Biochemist: The target is a cupin domain-containing protein from Halosegnis.

Target sequence: MEKVSVADVEPGGMGAADRRGLTDALDASGLAINHYRVDPGEGLSGGLHTHMDQEEIFYVIEGEVTFTVGYDGDESVVLEAEEAIRFAPGEYQTSENTGDGEAAVIALGAPRESGDVRLPQPCPEGDSDNMQMQFGDDGMVLVCPECGTELDA

Starting minibinder: QDFEDMSDEELVEVVKEIFNEFARKNGVKFEITRDTLEAIRAQFDSPSEFVEFVRRQVAIIIEFRIN

Predicted structure:
Amino acid sequence: MEKVSVADVEPGGMGAADRRGLTDALDASGLAINHYRVDPGEGLSGGLHTHMDQEEIFYVIEGEVTFTVGYDGDESVVLEAEEAIRFAPGEYQTSENTGDGEAAVIALGAPRESGDVRLPQPCPEGDSDNMQMQFGDDGMVLVCPECGTELDA
Amino acid sequence: QDFEDMSDEELVEVVKEIFNEFARKNGVKFEITRDTLEAIRAQFDSPSEFVEFVRRQVAIIIEFRIN
Repeated sequence: MEKVSVADVEPGGMGAADRRGLTDALDASGLAINHYRVDPGEGLSGGLHTHMDQEEIFYVIEGEVTFTVGYDGDESVVLEAEEAIRFAPGEYQTSENTGDGEAAVIALGAPRESGDVRLPQPCPEGDSDNMQMQFGDDGMVLVCPECGTELDA
Repeated sequence: QDFEDMSDEELVEVVKEIFNEFARKNGVKFEITRDTLEAIRAQFDSPSEFVEFVRRQVAIIIEFRIN
């Protein structure tokens, strides 16, 4: 049994959002859990993406967050306090605090680690609709999972 | 860190260890290889610029992977 207070976990984010990873603090093995505090205009992610090997759940503790959903980003879903949303593997999402005050959000992922993140970027050769994020010789790159064609980030 | 005092061989190995552990702790399942880091190292004159570039690229990937 492990217990942690969010206030005792150091922020691990590099963006404007206050992200605190609870996974290691709780010694969790089957899922990842992050706590976020986000100001108006801040996002929880870098942009529209999917995890091919992980399901995700977001639970809004306080405030509101708007999710942009789908490969084309053409659907919008607002969550308020005590509301939750689930994304299956392959479902595209990104999110932002579109309210007028600070929001607090729990993010859950299962399994604990994600090894396959895709963007809604087609392969230039037409072999896939979703390029895979990898770390290559020029840093972060997009790679076609079918033919291996690379796009620079 | 005293990156400026390291040989290129030592620097690449230390950076590989640091950022692979950092990625793993953030639930990211990828491996930064020595060959990849050697290719990146050749693009920078300064050890500090090399380390900062790798840090920024890992940060981008982590931002997508933890949400």

Structural biologist: All the structures and outcomes here are computed predictions, judged at the binding interface, rather than measurements.

Biochemist: The first trial makes Thr36Gln in the binder's second helix. What happens?

Structural biologist: The starting design cannot be placed reliably on the target, so Thr36 has no assignable contacts. With the mutation, predicted binding is stronger, and this becomes the working design. Gln36 hydrogen-bonds to the backbone of target Phe135 and rests against that residue and Gly136. Its longer side chain probably reaches backbone that threonine cannot.

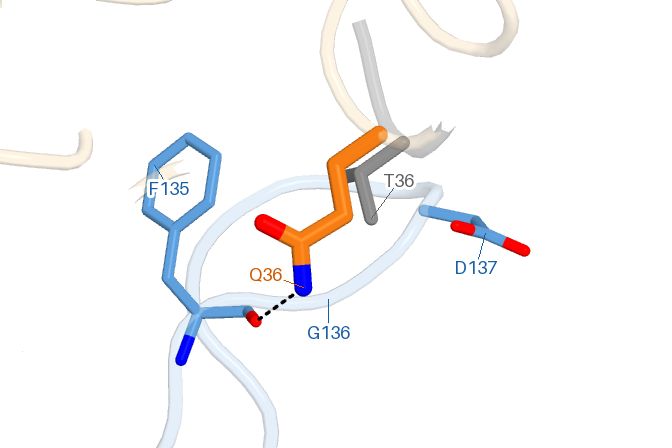
Thr36Gln is shown with the old side chain gray, the new one orange, and target Phe135, Gly136 and Asp137 blue. In every panel, a dashed line is a polar contact in that particular model; the description keeps to bonds found in a majority of the models.

Biochemist: What about Arg24Val with Ala59Pro?

Structural biologist: Arg24, in the first helix, grazes target Arg112, while Ala59, in the third, sits against target Met14. Predicted binding is far weaker, so neither is kept. The variant has no reliable pose. Proline may disrupt the helix, since it cannot donate a backbone hydrogen bond, but the mutations are not tested separately.

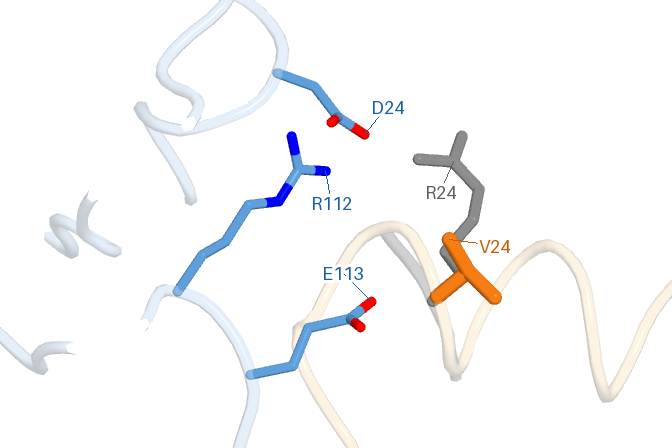
Arg24Val is overlaid on the earlier design's pose, near target Asp24, Arg112 and Glu113.

Biochemist: How do Gln57Leu and Phe64His fare in the third helix?

Structural biologist: Gln57 touches target Gly139 and hydrogen-bonds to the backbone of Met140. Phe64 nestles among target Gly46, Gly47, His49, Leu119 and Met133. The pair scores far below the working design and is dropped. No convincing placement emerges, perhaps because leucine cannot make glutamine's hydrogen bond and histidine is too polar for that pocket.

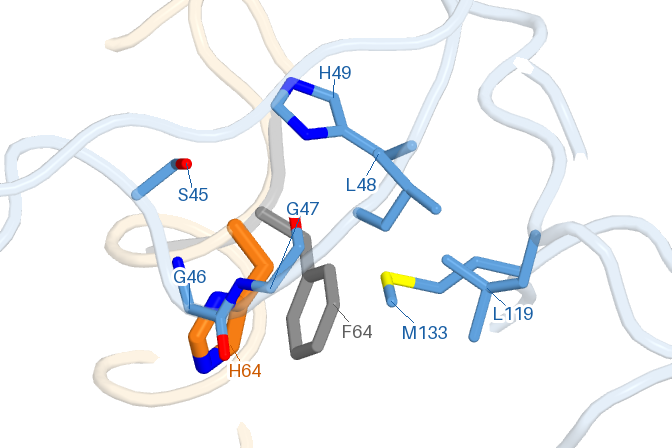
Phe64His is overlaid on the earlier design's pose, among target Gly46, Gly47, His49, Leu119 and Met133.

Biochemist: And Arg65Leu, in the same helix?

Structural biologist: Arg65 lies against target Val117 and hydrogen-bonds to the backbone of Met133. Predicted binding is about the same, so arginine stays. Leu65 touches target Ser114 and Val117 but lacks that bond, and binder Glu63 loses its backbone bond to target Gly46. The new packing may roughly offset the losses.

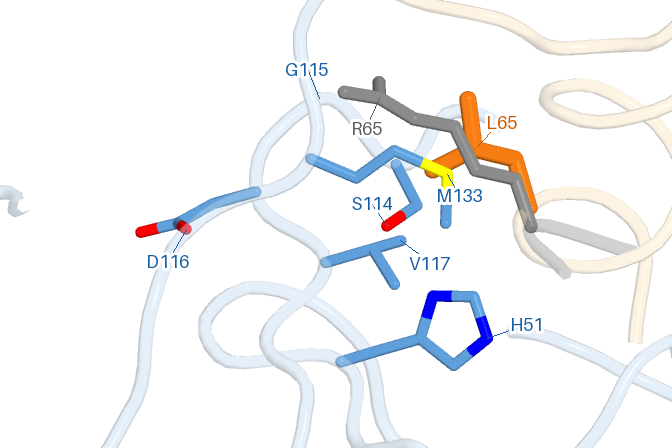
Arg65Leu is shown with target Ser114, Gly115, Val117 and Met133.

Biochemist: What do Gln43His and Ile66Leu do?

Structural biologist: Gln43, in the second helix, hydrogen-bonds to target Asp138, and Ile66, in the binder's tail, leans on target Arg19. The variant scores about level with the working design and is not adopted. His43 only brushes Asp138, while Leu66 keeps the Arg19 contact. The glutamine's bond may be dispensable, or shifts elsewhere may compensate.

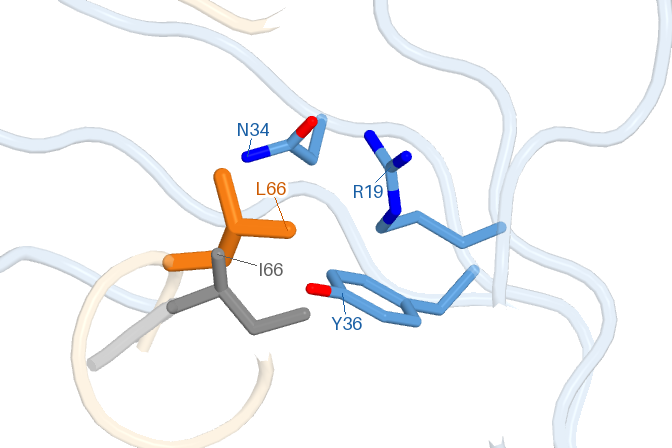
Ile66Leu is shown beside target Arg19, Asn34 and Tyr36.

Biochemist: What comes of Ile32Met, in the loop after the first helix?

Structural biologist: Ile32 rests on target Phe135. Predicted binding is essentially unchanged, and isoleucine remains. Met32 meets the same ring, suggesting that either hydrophobic side chain can cover it.

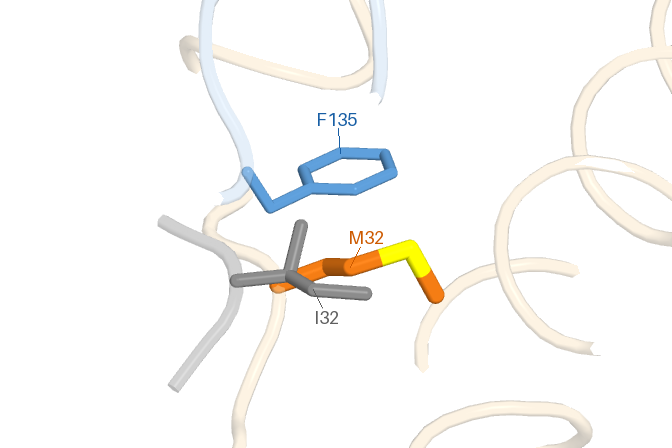
Ile32Met is shown next to target Phe135.

Biochemist: How about Arg65Tyr?

Structural biologist: Arg65 still touches target Val117 and bonds to the Met133 backbone. This mutation is predicted to boost binding greatly, and it enters the working design. Tyr65 also bonds to that backbone, spreads across target Ser114, Gly115, Val117 and Met133, and hydrogen-bonds to Ser114 through its own backbone. Elsewhere, binder Val58 gains contact with target Met14, and binder Asn67 with target Tyr36. Tyrosine probably suits the site by combining a broad ring with a hydrogen-bonding tip, whereas leucine offers only packing.

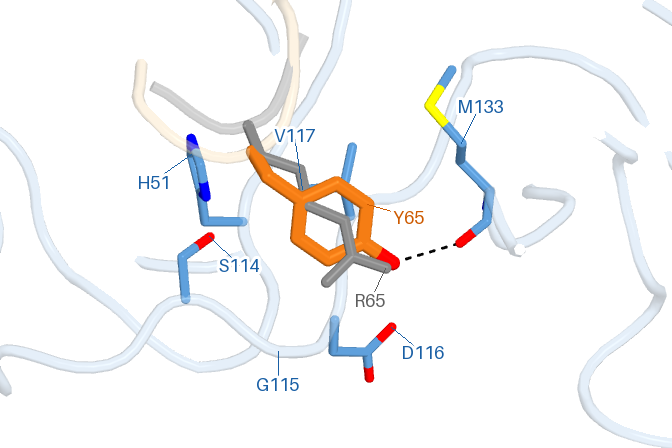
Arg65Tyr is shown with target Ser114, Gly115, Val117 and Met133.

Biochemist: What happens with Lys25Tyr, Val28Leu and Phe53Asp together?

Structural biologist: Lys25, in the first helix, skims target Asp24 and Arg112, and Val28, in the following loop, skims target Glu113 and Ser114. Phe53, in the third helix, lies against target Asp138. Predicted binding is much weaker, and all three are discarded. Tyr25 settles against Asp24 and Leu28 grazes Ser114, but binder Asp53 has no lasting contact. Replacing a ring with a negative charge near target Asp137 and Asp138 could be responsible, though this trial cannot isolate it.

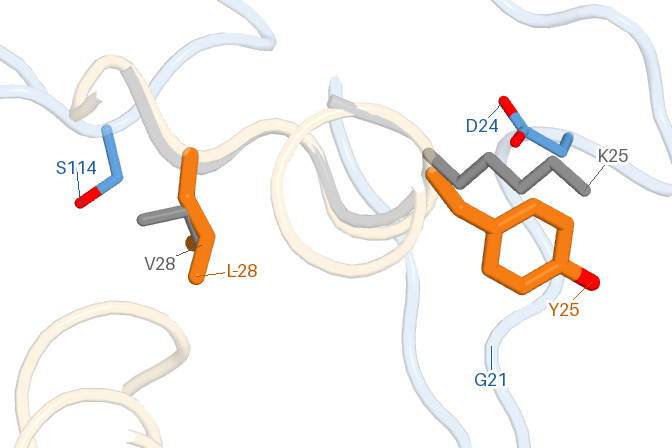
Lys25Tyr and Val28Leu are shown with target Gly21, Asp24 and Ser114.

Biochemist: And Phe19Leu, Lys29Glu and Ile32Asn?

Structural biologist: Phe19, in the first helix, touches target Met14. In the loop, Lys29 contacts target Glu113 and pairs backbones with Ser114, while Ile32 covers target Phe135. The set scores far below the working design, which stands. Leu19 merely grazes Phe135, and Asn32 finds no steady partner. Glu29 keeps the backbone bond but sits near the target's acidic Asp53 and Glu113. Charge repulsion and lost hydrophobic packing may both contribute.

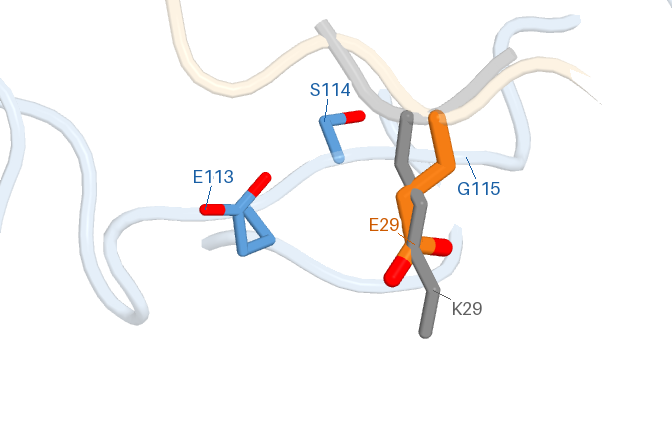
Lys29Glu is shown beside target Glu113, Ser114 and Gly115.

Biochemist: What about Lys29Leu and Phe30Leu in that loop?

Structural biologist: Lys29 has those same contacts with target Glu113 and Ser114, and Phe30 has no consistent target contact. Predicted binding is stronger, so both mutations carry forward. Leu29 preserves the backbone bond and lies against both residues, while Leu30 lightly touches target Phe135. The loop may fit more snugly, but neither leucine can be credited alone.

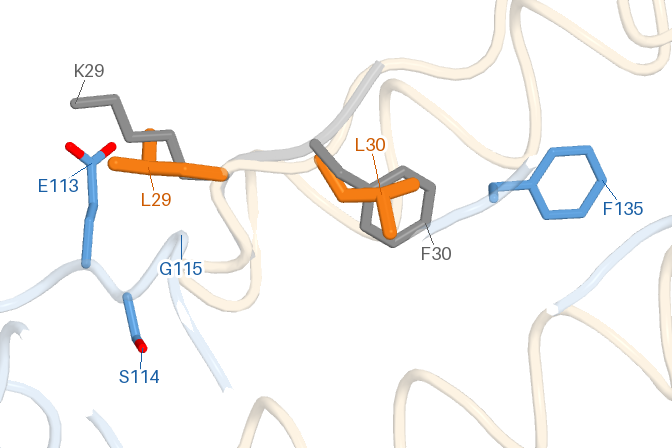
Lys29Leu and Phe30Leu are shown with target Glu113, Ser114, Gly115 and Phe135.

Biochemist: What does Ile32Arg do?

Structural biologist: Ile32 still sits on target Phe135. The change is predicted to diminish binding sharply, so isoleucine stays. Arg32 keeps that contact and even adds a hydrogen bond to the backbone of target Gly136, so the contacts do not explain the result. Partly burying a charge may be costly where uncharged methionine is tolerated.

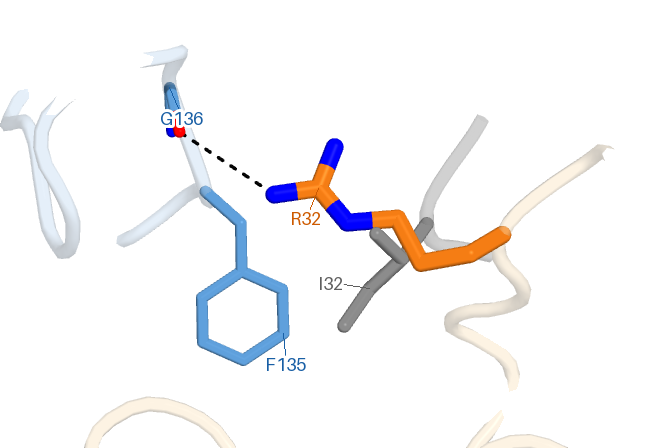
Ile32Arg is shown with target Phe135 and Gly136.

Biochemist: And Glu9Asp, in the first helix?

Structural biologist: Glu9 makes no persistent contact with the target. Predicted binding holds about steady, and glutamate is retained. Asp9 has no partner either, as expected for a conservative swap away from the interface.

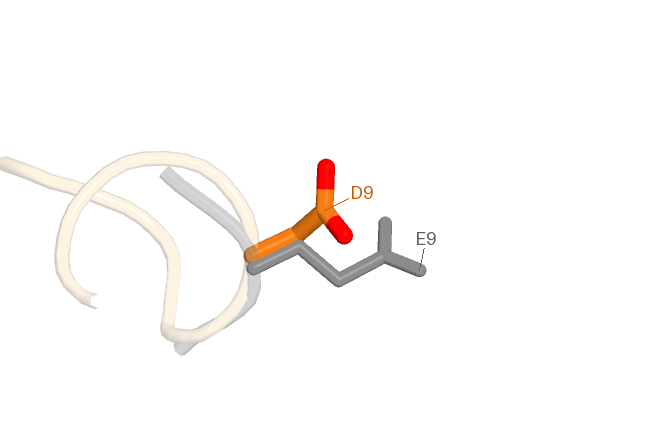
Glu9Asp is shown, with no target residue close enough to draw.

Biochemist: How does Phe22Ala fare?

Structural biologist: Phe22, also in the first helix, leans on target Met14. The variant scores about the same, leaving the working design unchanged. Ala22 scarcely reaches Met14, while binder Val58 gains contact with target Phe135. The ring may be expendable because other binder residues also surround Met14.

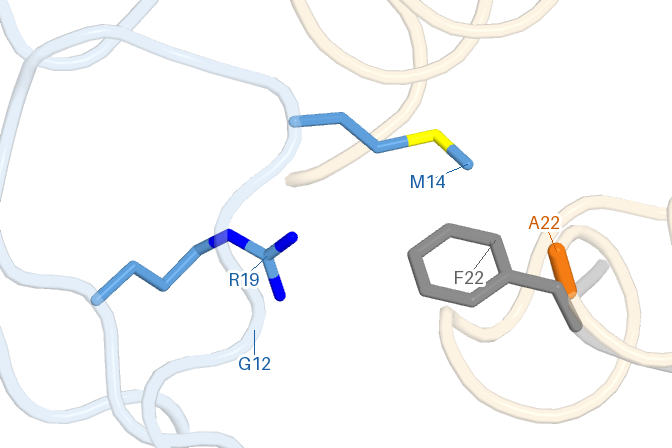
Phe22Ala is shown near target Gly12, Met14 and Arg19.

Biochemist: What follows from Leu37Arg, Phe64Ala and Asn67Asp?

Structural biologist: Leu37, in the second helix, touches target Phe135, and Phe64 fills the pocket by target His49. Asn67, the binder's terminal residue, hydrogen-bonds to target Tyr36 and the Leu44 backbone, and through its own backbone to target His49, His51 and Gln93. Predicted binding is far weaker, and none is kept. The binder no longer has a dependable pose. Emptying the pocket and adding charges at two contact sites are plausible causes, but cannot be separated.

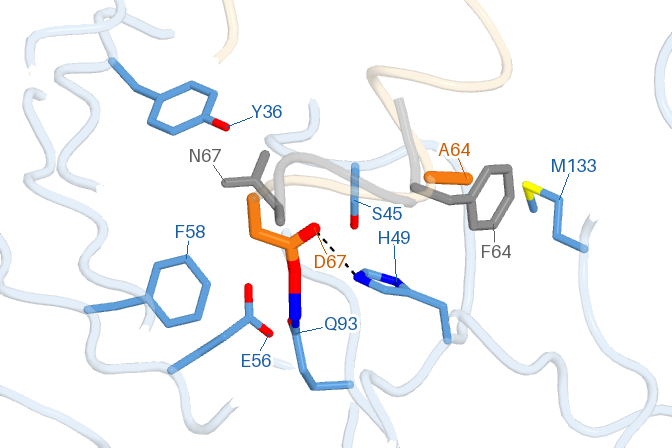
Asn67Asp and Phe64Ala are shown with target Tyr36, His49, Glu56, Gln93 and Met133.

Biochemist: What about Leu29Phe, Val54Ile and Phe64Tyr?

Structural biologist: Leu29 lies along target Glu113 and Ser114, Val54 in the third helix brushes target Phe135, and Phe64 occupies its pocket. This combination scores below the working design and is set aside. Phe29 keeps the backbone bond but loses the packing, and Ile54 still only brushes Phe135. Tyr64 retains the pocket contacts and bonds to the backbone of target Gly46, but loses the bond to His51. Binder Leu37 also loses contact with Phe135. Together, these losses may outweigh the added hydrogen bonding.

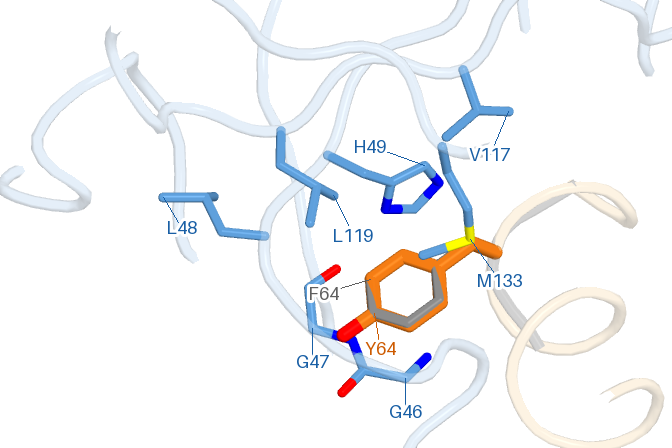
Phe64Tyr is shown among target Gly46, Gly47, His49, Leu119 and Met133.

Biochemist: And Ala23Phe, Ile60Met and Glu63Ser?

Structural biologist: Ala23, in the first helix, has no regular target contact. In the third helix, Ile60 touches target Met140, while Glu63 touches target Gly15 and pairs backbones with Gly46. The three are predicted to boost binding and join the working design. Phe23 still has no steady partner, Met60 stays on Met140, and Ser63 keeps only the backbone bond. Binder Asn67 rearranges its hydrogen bonds, gaining target Asn34 and Gln54 as partners and losing His49. The tail may sit better, though the contacts single out no mutation.

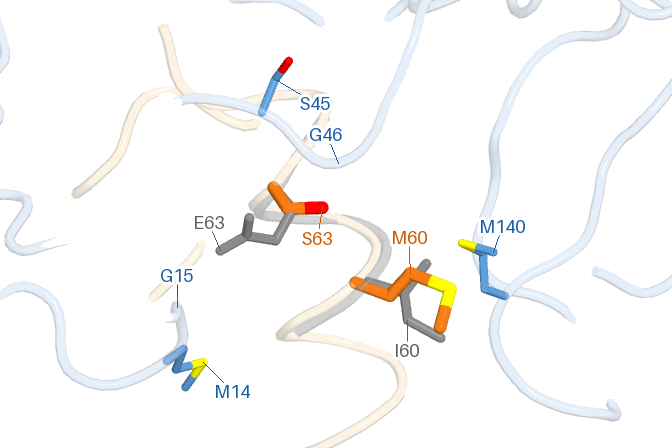
Glu63Ser and Ile60Met are shown with target Met14, Gly15, Gly46 and Met140.

Biochemist: Which design is best overall?

Structural biologist: The one carrying Ala23Phe, Lys29Leu, Phe30Leu, Thr36Gln, Ile60Met, Glu63Ser and Arg65Tyr. It scores far above the start, and its interface is confidently predicted.

Final sequence: QDFEDMSDEELVEVVKEIFNEFFRKNGVLLEITRDQLEAIRAQFDSPSEFVEFVRRQVAMIISFYIN

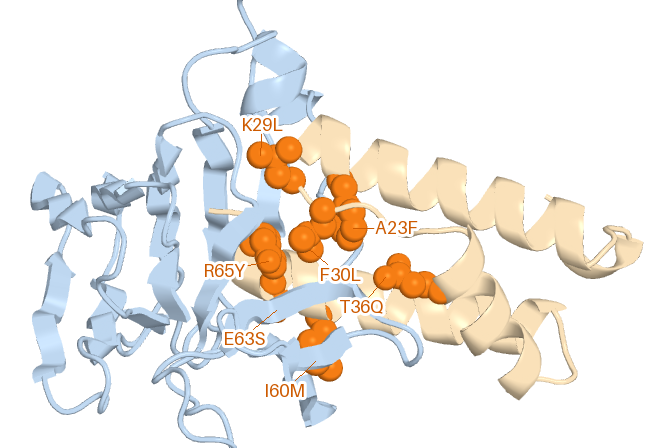
The final complex shows the target in pale blue and the binder in pale orange, with side chains that differ from the start as orange spheres.

Biochemist: So what does this target want from a binder?

Structural biologist: The predictions most clearly favor tyrosine at binder position 65, covering target Ser114, Gly115 and Val117 while bonding to the Met133 backbone, and glutamine at 36, reaching the target's Phe135 backbone. They also favor hydrophobic side chains around the Phe135 ring, supplied by binder Ile32, Leu37, Ile40 and Ile61, with methionine acceptable at 32.

Evidence from combined mutations is less direct. It supports keeping binder Phe64 in the pocket by target His49, Gln57 against the target's Met140 backbone, Phe53 against target Asp138, and Asn67 in its polar network. It also favors leucines at binder positions 29 and 30, and Phe23, Met60 and Ser63 as a group. Binder Phe19, Val58, Ala59 and Ile62 surround target Met14, where the ring of binder Phe22 appears optional.

The predictions disfavor arginine at binder position 32, despite its extra hydrogen bond. More tentatively, they argue against proline within the third helix, a small or more polar residue at 64, and acidic side chains facing target Glu113 or Asp138.